# Designing a nanobody against a glucose PTS IIA component

The site on this target, a glucose-subfamily IIA component of the phosphotransferase system (PTS) from Bacillales, mixes exposed hydrophobic side chains with carboxylates and lysines. A binder has to cover the greasy surface without stranding those charges away from water or a polar partner.

Target sequence: MGFLSKLFGKKEEQVQELVLNSYMKGKVVDITEVPDPVFAQKMMGDGFAIIPEEGKLVSPVAGEIIQVFPTKHAFGIKSGEVEILIHVGLETVAMKGEGFDVAVSAGDRVEVGQTLLTYDLELVKEKAKDIITPCVVTNMDAVANIEVLKLNETVDFLQEVAKVKLK

Starting nanobody: QVQLVESGGGLVQAGGSLRLSCAASRSGLITYYNGWYRQAPGKQRELVADITSLGRTKYADSVKGRFTIARDNAKNTAYLQMNSLKPEDTAVYYCNAVIFIKRLQDLWGQGTQVTVSS

In silico complex, binder last:
């Protein structure tokens, strides 16, 4: 590993950091405010949540879709060493995909801001526990820390919301 | 690899009771959702009852007042108590669970036959 390899970007990669962009339009809240202990106690990982203003989910990262849950409400994405879970609404698993229109499949490569799902937000308000949508890193063993940049702010798509620093 | 194991099915006379159990094959997992479904020959699989991690339950209209779903989080086991059974309840009963270990997983059991005779 010589100086020439560093001339082409080697030094920028000494500390790996992944930016999580807004995956929804809405208010960014602390994960501990999610009204479900599975998320609020970080049992599935650490992250943040968005209270959505509309029924559209986009990718917060460039990466690979590693899972689209059969009931269409949960998405696994891998970007580098970071694995994230985005869980649309709470107890939406019980809706069994009603009102959810998935735009991707497992194995797909996605870009930041690429649409993953459009869904009926009003139906979720009616039938589910809550519209709040957590985004958590599920492999926290790889993570040194997560910094939430826009806590309690309302965001549009493609805004930087959090930084995940790798160990 | 986690498996769901159903038990408690069998043959019963109309008016009788059965208790189905659905146990996960390992410890150290989080169970987010449990459901019981049934499928009679030539019919679509239908929801019988489900329960969320917060204890919210839903029942098919055809079983309300007769069936009760419950879960034992310490044992990672869900139960379906089926009372006042009718011949129309005859079906293969499948348990469903949504669990988390490293990723969210949607698991189904192999099914257990319930046969209600007149």
């Amino acid at each position: 590993m010589g100086f020439l390899s560093k001339l082409f970007g080697k030094k920028e990669e000494q500390v790996q950091e992944l930016v999580l962009n807004s995956y929804m339009k809405g208010k960014v809240v602390d994960i501990t405010e999610v009204p479900d202990p599975v998320f609020a106690q970080k049992m599935m990982g650490d992250g943040f949540a968005i209270i959505p203003e509309e029924g559209k989910l986009v990718s917060p990262v460039a990466g690979e879709i590693i899972q689209v849950f059969p009931t269409k409400h949960a998405f696994g994405i891998k970007s580098g060493e970071v694995e994230i879970l985005i869980h649309v609404g709470l107890e939406t698993v019980a809706m069994k995909g009603e009102g959810f229109d998935v735009a991707v499949s497992a194995g797909d490569r996605v870009e930041v801001g690429q649409t993953l799902l459009t869904y009926d937000l009003e139906l979720v308000k009616e039938k589910a526990k809550d519209i709040i949508t957590p985004c958590v890193v599920t492999n926290m063993d790889a993570v040194a820390n997560i910094e939430v940049l826009k806590l309690n702010e309302t965001v549009d798509f493609l805004q930087e919301v959090a930084k995940v620093k790798l160990k | 690899q986690v498996q769901l194991v159903e038990s408690g099915g069998g043959l019963v006379q109309a008016g009788g009771s059965l208790r189905l159990s659905c146990a996960a094959s390992r410890s150290g997992l989080i169970t987010y959702y449990n459901g019981w479904y049934r499928q009679a020959p030539g019919k679509q699989r239908e929801l019988v009852a489900d329960i969320t991690s917060l204890g919210r339950t839903k029942y098919a209209d055809s079983v309300k007042g007769r069936f009760t779903i419950a879960r034992d989080n310490a044992k990672n086991t869900a139960y379906l108590q089926m009372n006042s059974l009718k011949p129309e309840d005859t079906a293969v009963y499948y348990c469903n669970a949504v669990i988390f270990i490293k990723r969210l997983q949607d698991l189904w059991g192999q099914g257990t036959q319930v046969t209600v005779s007149s």

Numbering runs sequentially along each chain, without an antibody scheme. However plausible, the structures and binding effects here are computed, not measured. Each variant is compared with the parent sequence, the best design up to that point.

## Leu54Glu and Phe100Tyr

Binder Leu54 in CDR2 rests against target Glu91 and Lys129, and binder Phe100 in CDR3 against target Met44 and Thr138. With both changed, computed binding goes down.

Glu54 pairs with Lys129 but sits near the negative Glu91, while Tyr100 keeps its packing and adds a hydrogen bond to the Thr138 backbone. Charge repulsion is a likely cost, though neither change is isolated.

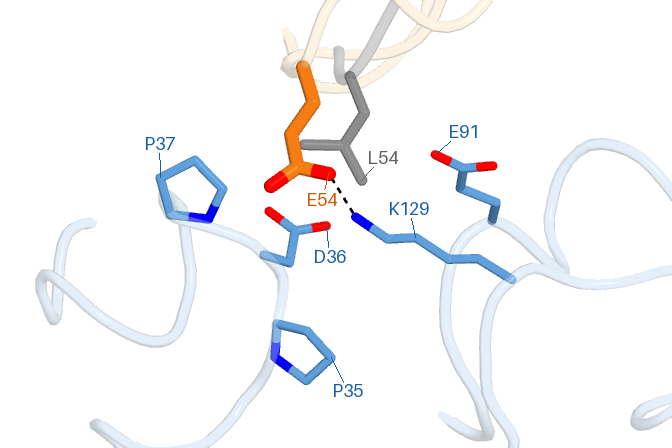
Leu54Glu near target Glu91 and Lys129, with the old side chain gray, the new one orange and target residues blue. Throughout, dashed lines are the polar contacts of just the one model drawn; the text goes by what most predictions agree on, which may be fewer bonds.

## Asp106Arg

Asp106 in CDR3 lies against target Phe69 and Pro70. Arginine here is predicted to be severely damaging. No reliable pose emerges, so a poor fit for the longer, positive side chain is only a guess.

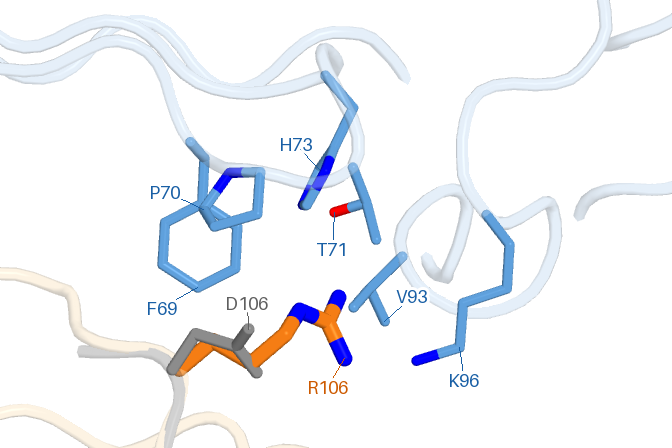
Asp106Arg laid onto the parent pose, near target Phe69 and Pro70.

## Val98Trp and Arg103Thr

In CDR3, Val98 touches target Phe69, while Arg103 contacts target Ile66 and forms a salt bridge with target Glu83. Computed binding falls steeply. The nanobody cannot be placed with confidence; tryptophan's bulk, the loss of arginine's contacts, or both could be responsible.

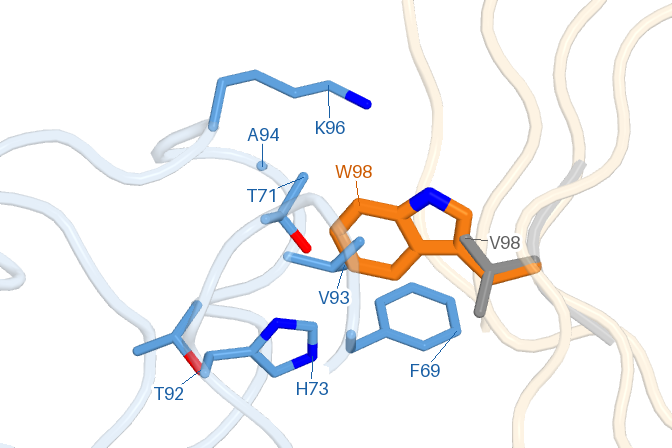
Val98Trp laid onto the parent pose, near target Phe69 and Val93.

## Tyr33Leu

Tyr33 in CDR1 covers target Val93 and hydrogen-bonds to target Lys96. The change is predicted to destabilize the complex greatly.

Leucine keeps the Val93 contact but cannot bond to Lys96. Binder Tyr32 also loses two hydrogen bonds, and binder Leu104 leaves target Met44. Losing polar contacts with nothing to replace them probably explains the cost.

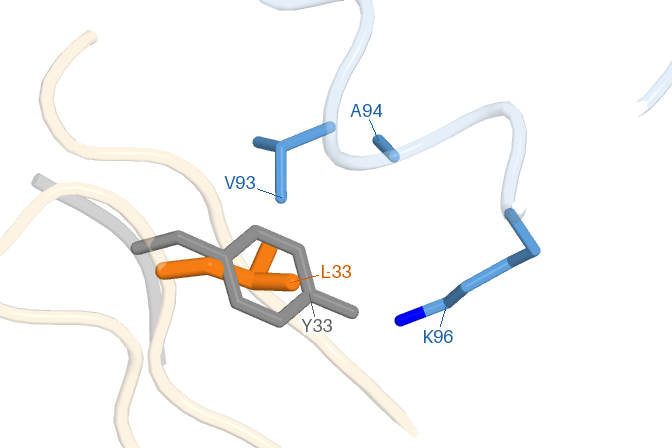
Tyr33Leu beside target Val93, Ala94 and Lys96.

## Asp50Arg and Leu104Ile

Asp50 in CDR2 only grazes target Ala94. Leu104 in CDR3 sits on target Met44 and Phe69, with its backbone bonded to target Gln67. Together the changes are predicted to be highly damaging. Without a trustworthy pose, contacts cannot show whether the charge reversal or the altered branching matters more.

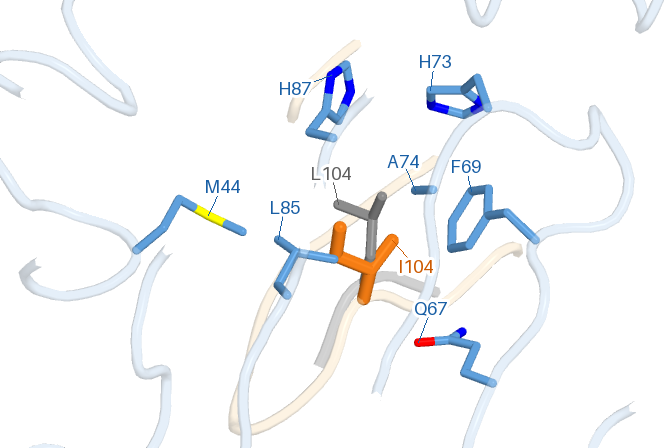
Leu104Ile among target Met44, Gln67 and Phe69.

## Phe100Leu

The ring of binder Phe100 lies on target Met44 and Thr138. With leucine, computed binding goes down sharply. The pose becomes uncertain, but this patch may need a broad aromatic face that leucine lacks.

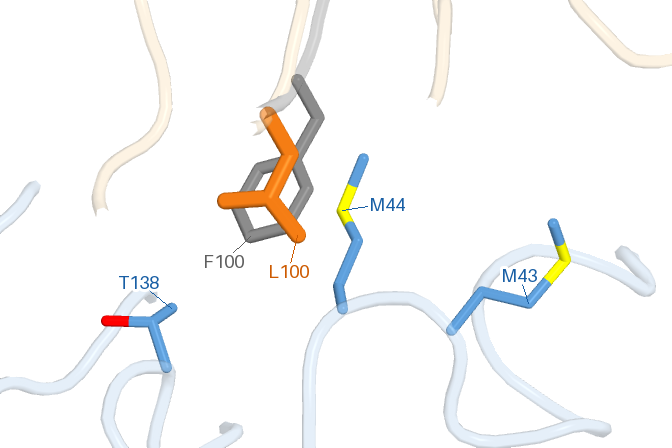
Phe100Leu near target Met43, Met44 and Thr138.

## Tyr32His

Tyr32 in CDR1 contacts target Val38, Phe39, His87 and Val93, and hydrogen-bonds to target Asp36 and the Glu91 backbone. Histidine is predicted to destabilize the complex. It trades all these partners for target Met44, which may be a poor match for a polar ring.

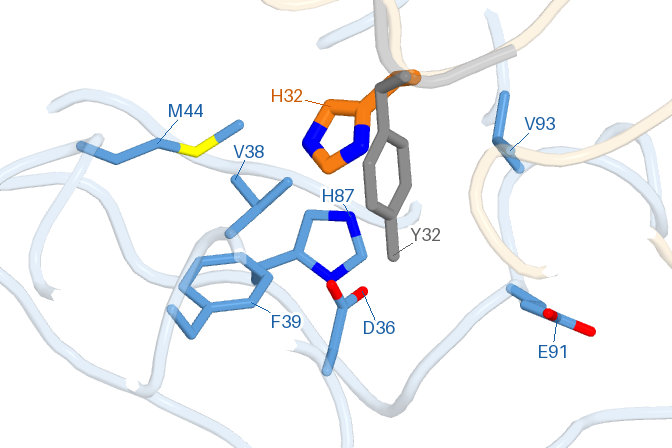
Tyr32His with target Asp36, Phe39, Met44 and His87.

## Gln105Asn

Gln105 in CDR3 makes only glancing contact with target Phe69. Shortening it is predicted to be advantageous, and the change enters the parent sequence.

Asn105 is just as peripheral. Elsewhere, binder Arg56 gains contact with target Lys129, while binder Tyr32 lets go of target Asp36 and Val38. These shifts do not clearly explain the gain.

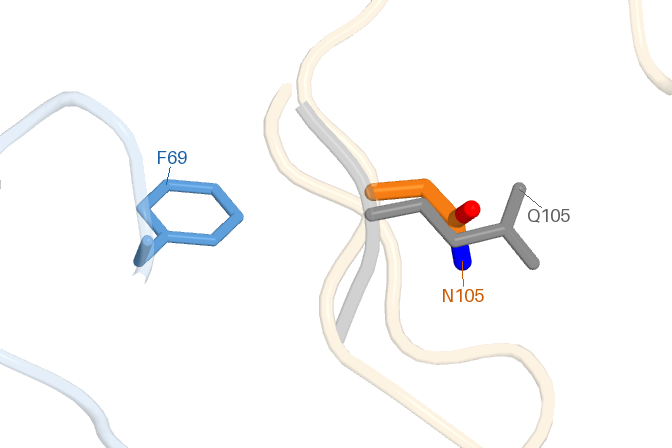
Gln105Asn beside target Phe69.

## Tyr32Leu

Binder Tyr32 now touches target Phe39, His87 and Val93 and still bonds to the Glu91 backbone. With leucine, computed binding goes up, and the change is carried forward.

Leu32 settles against target Met44, and binder Arg56 gains a hydrogen bond to the backbone of target Ala128. Histidine reaches the same methionine, so leucine's nonpolar surface may make the difference, although the two variants have different parents.

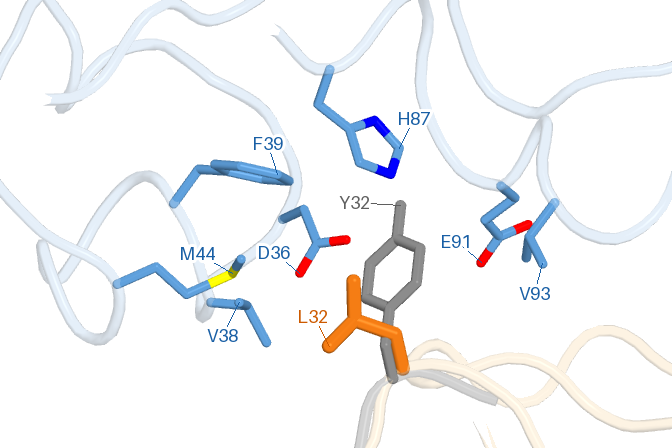
Tyr32Leu with target Phe39, Met44, His87 and Val93.

## Ile30Phe

Ile30 in CDR1 nestles among target Val38, Met43 and Met44. Phenylalanine is predicted to be damaging. It retains only Met43, and two added CDR3 contacts do not compensate. A rigid ring seems to fit this cluster less well than a branched aliphatic chain.

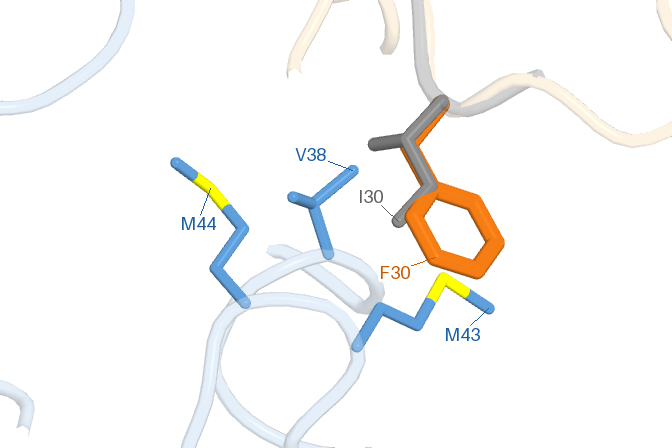
Ile30Phe against target Val38, Met43 and Met44.

## Leu54Glu and Asn105Leu

Binder Leu54 now contacts target Asp36, Glu91 and Lys129, while binder Asn105 skims target Phe69. Computed binding goes down for this pair.

Leu105 remains marginal. Glu54 again bridges to Lys129 and again approaches a carboxylate, this time Asp36. The repetition suggests that repulsion outweighs the salt bridge, but Glu54 is not tested alone, and binder Arg56 and Arg103 each lose a contact too.

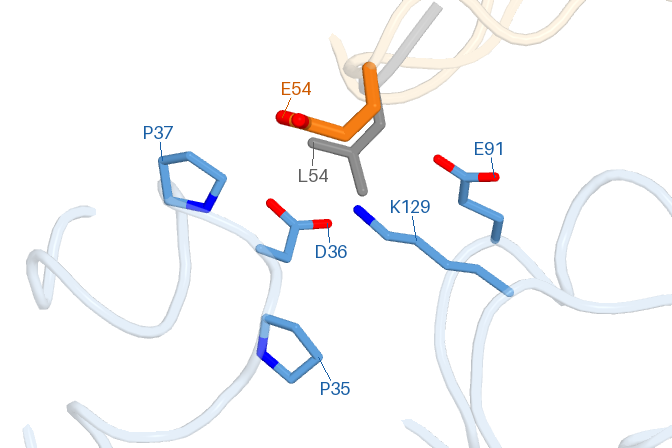
Leu54Glu near target Asp36, Glu91 and Lys129.

## Leu104Thr

Binder Leu104 covers target Phe69 and Leu85 and bonds through its backbone to target Gln67. Threonine is predicted to destabilize the complex strongly.

It hardly reaches Gln67, and the interface rearranges, gaining some contacts but losing others, including the bond from binder Tyr33 to target Lys96. A small polar residue probably cannot anchor CDR3 on this hydrophobic patch.

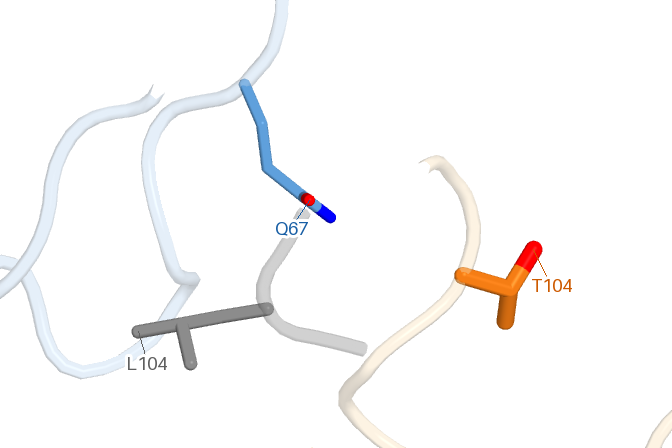
Leu104Thr near target Gln67, with the parent laid onto the variant's pose.

## Ile30Leu

Binder Ile30, touching target Val38, Met43 and Met44, becomes its isomer. The change is predicted to be tolerated, with binding about level, and the parent sequence stays. Leucine keeps all three contacts, suggesting that size and aliphatic character matter more than the branch point.

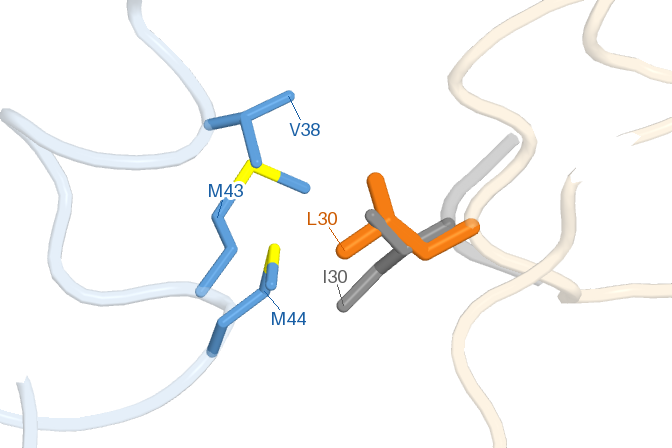
Ile30Leu against target Val38, Met43 and Met44.

## Asp106Thr

In the current parent, binder Asp106 leans on target Phe69. Computed binding drops heavily with threonine, and no dependable pose is found. Since a small neutral residue and a large positive one both fare badly, the aspartate may support the shape of CDR3; its target contacts alone do not explain this sensitivity.

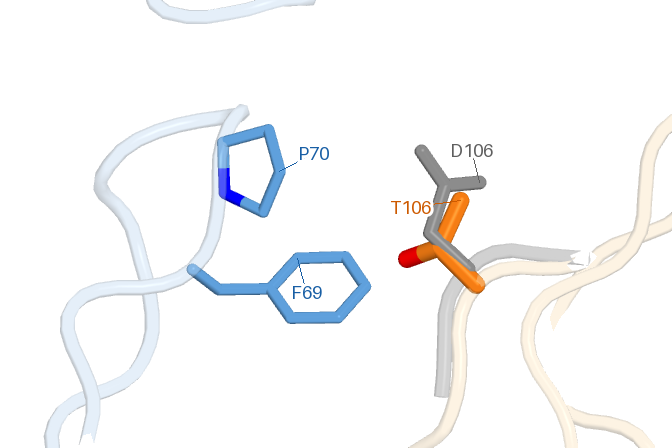
Asp106Thr laid onto the parent pose, beside target Phe69 and Pro70.

## Tyr33Leu and Leu54Ser

Binder Tyr33 contacts target Val93 and Ala94 and bonds to target Lys96. Binder Leu54 lies among target Asp36, Glu91 and Lys129. The pair is predicted to stabilize the complex, and both changes are kept.

Ser54 hydrogen-bonds to Glu91 through its side chain and backbone, joined by binder Ser53. Leu33 preserves the nonpolar contacts, while binder Asp50 forms a salt bridge with Lys96. Tyr33Leu alone is predicted to be very damaging in the starting sequence, so its effect appears to depend on context: Ser54, the earlier changes or the new partner for Lys96 may compensate.

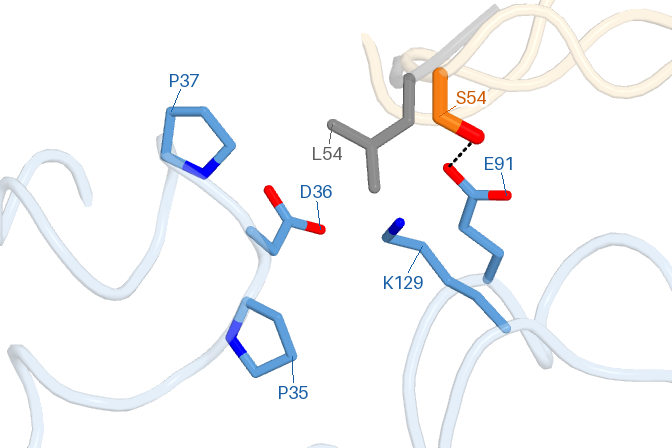
Leu54Ser near target Asp36, Glu91 and Lys129.

## Thr52Ser

Thr52 in CDR2 both touches and hydrogen-bonds to target Glu91. Removing its methyl group sends computed binding down. Ser52 keeps both interactions, but neighbouring Ser53 loses its bond to Glu91, so the methyl may help hold the loop in position.

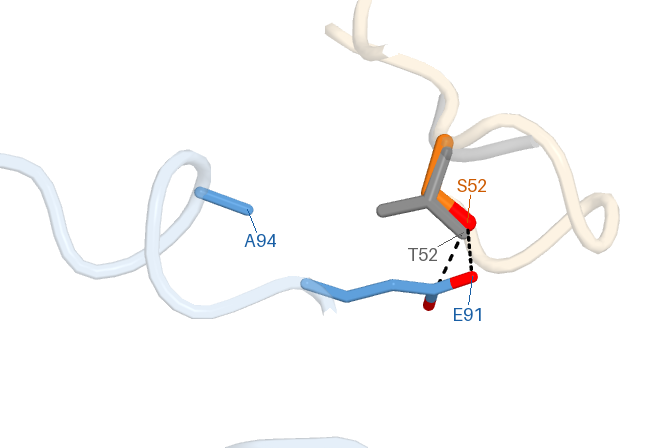
Thr52Ser beside target Glu91 and Ala94.

## The final design

The best design carries Tyr32Leu, Tyr33Leu, Leu54Ser and Gln105Asn. Its computed binding is far better than that of the starting nanobody, and its interface is predicted with confidence.

Final sequence: QVQLVESGGGLVQAGGSLRLSCAASRSGLITLLNGWYRQAPGKQRELVADITSSGRTKYADSVKGRFTIARDNAKNTAYLQMNSLKPEDTAVYYCNAVIFIKRLNDLWGQGTQVTVSS

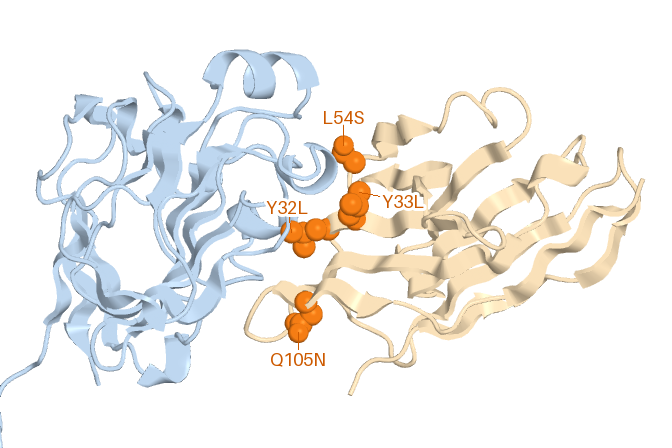
The final complex, with the target pale blue, the binder pale orange and side chains that differ from the start as orange spheres.

## What this target wants from a binder

The predictions favor closely fitted nonpolar side chains on the hydrophobic surface. Binder position 30 suits isoleucine or leucine against target Val38 and Met43. In CDR3, Phe100 covers target Met44 and Thr138, while binder Val98, Leu104 and the sensitive Asp106 surround target Phe69. Leucine is favored at binder position 32, and suits position 33, over target Val93 and Ala94, only alongside other changes.

Around the charges, the predictions favor multiple polar partners. Binder Thr52, Ser53, Ser54 and Arg56 converge on target Glu91, and binder Tyr37 and Asp50 hold target Lys96.

They argue against phenylalanine at binder position 30, histidine at 32, serine at 52, leucine at 100, threonine at 104, replacing Asp106, and probably a carboxylate at 54, where acidic target residues lie close by.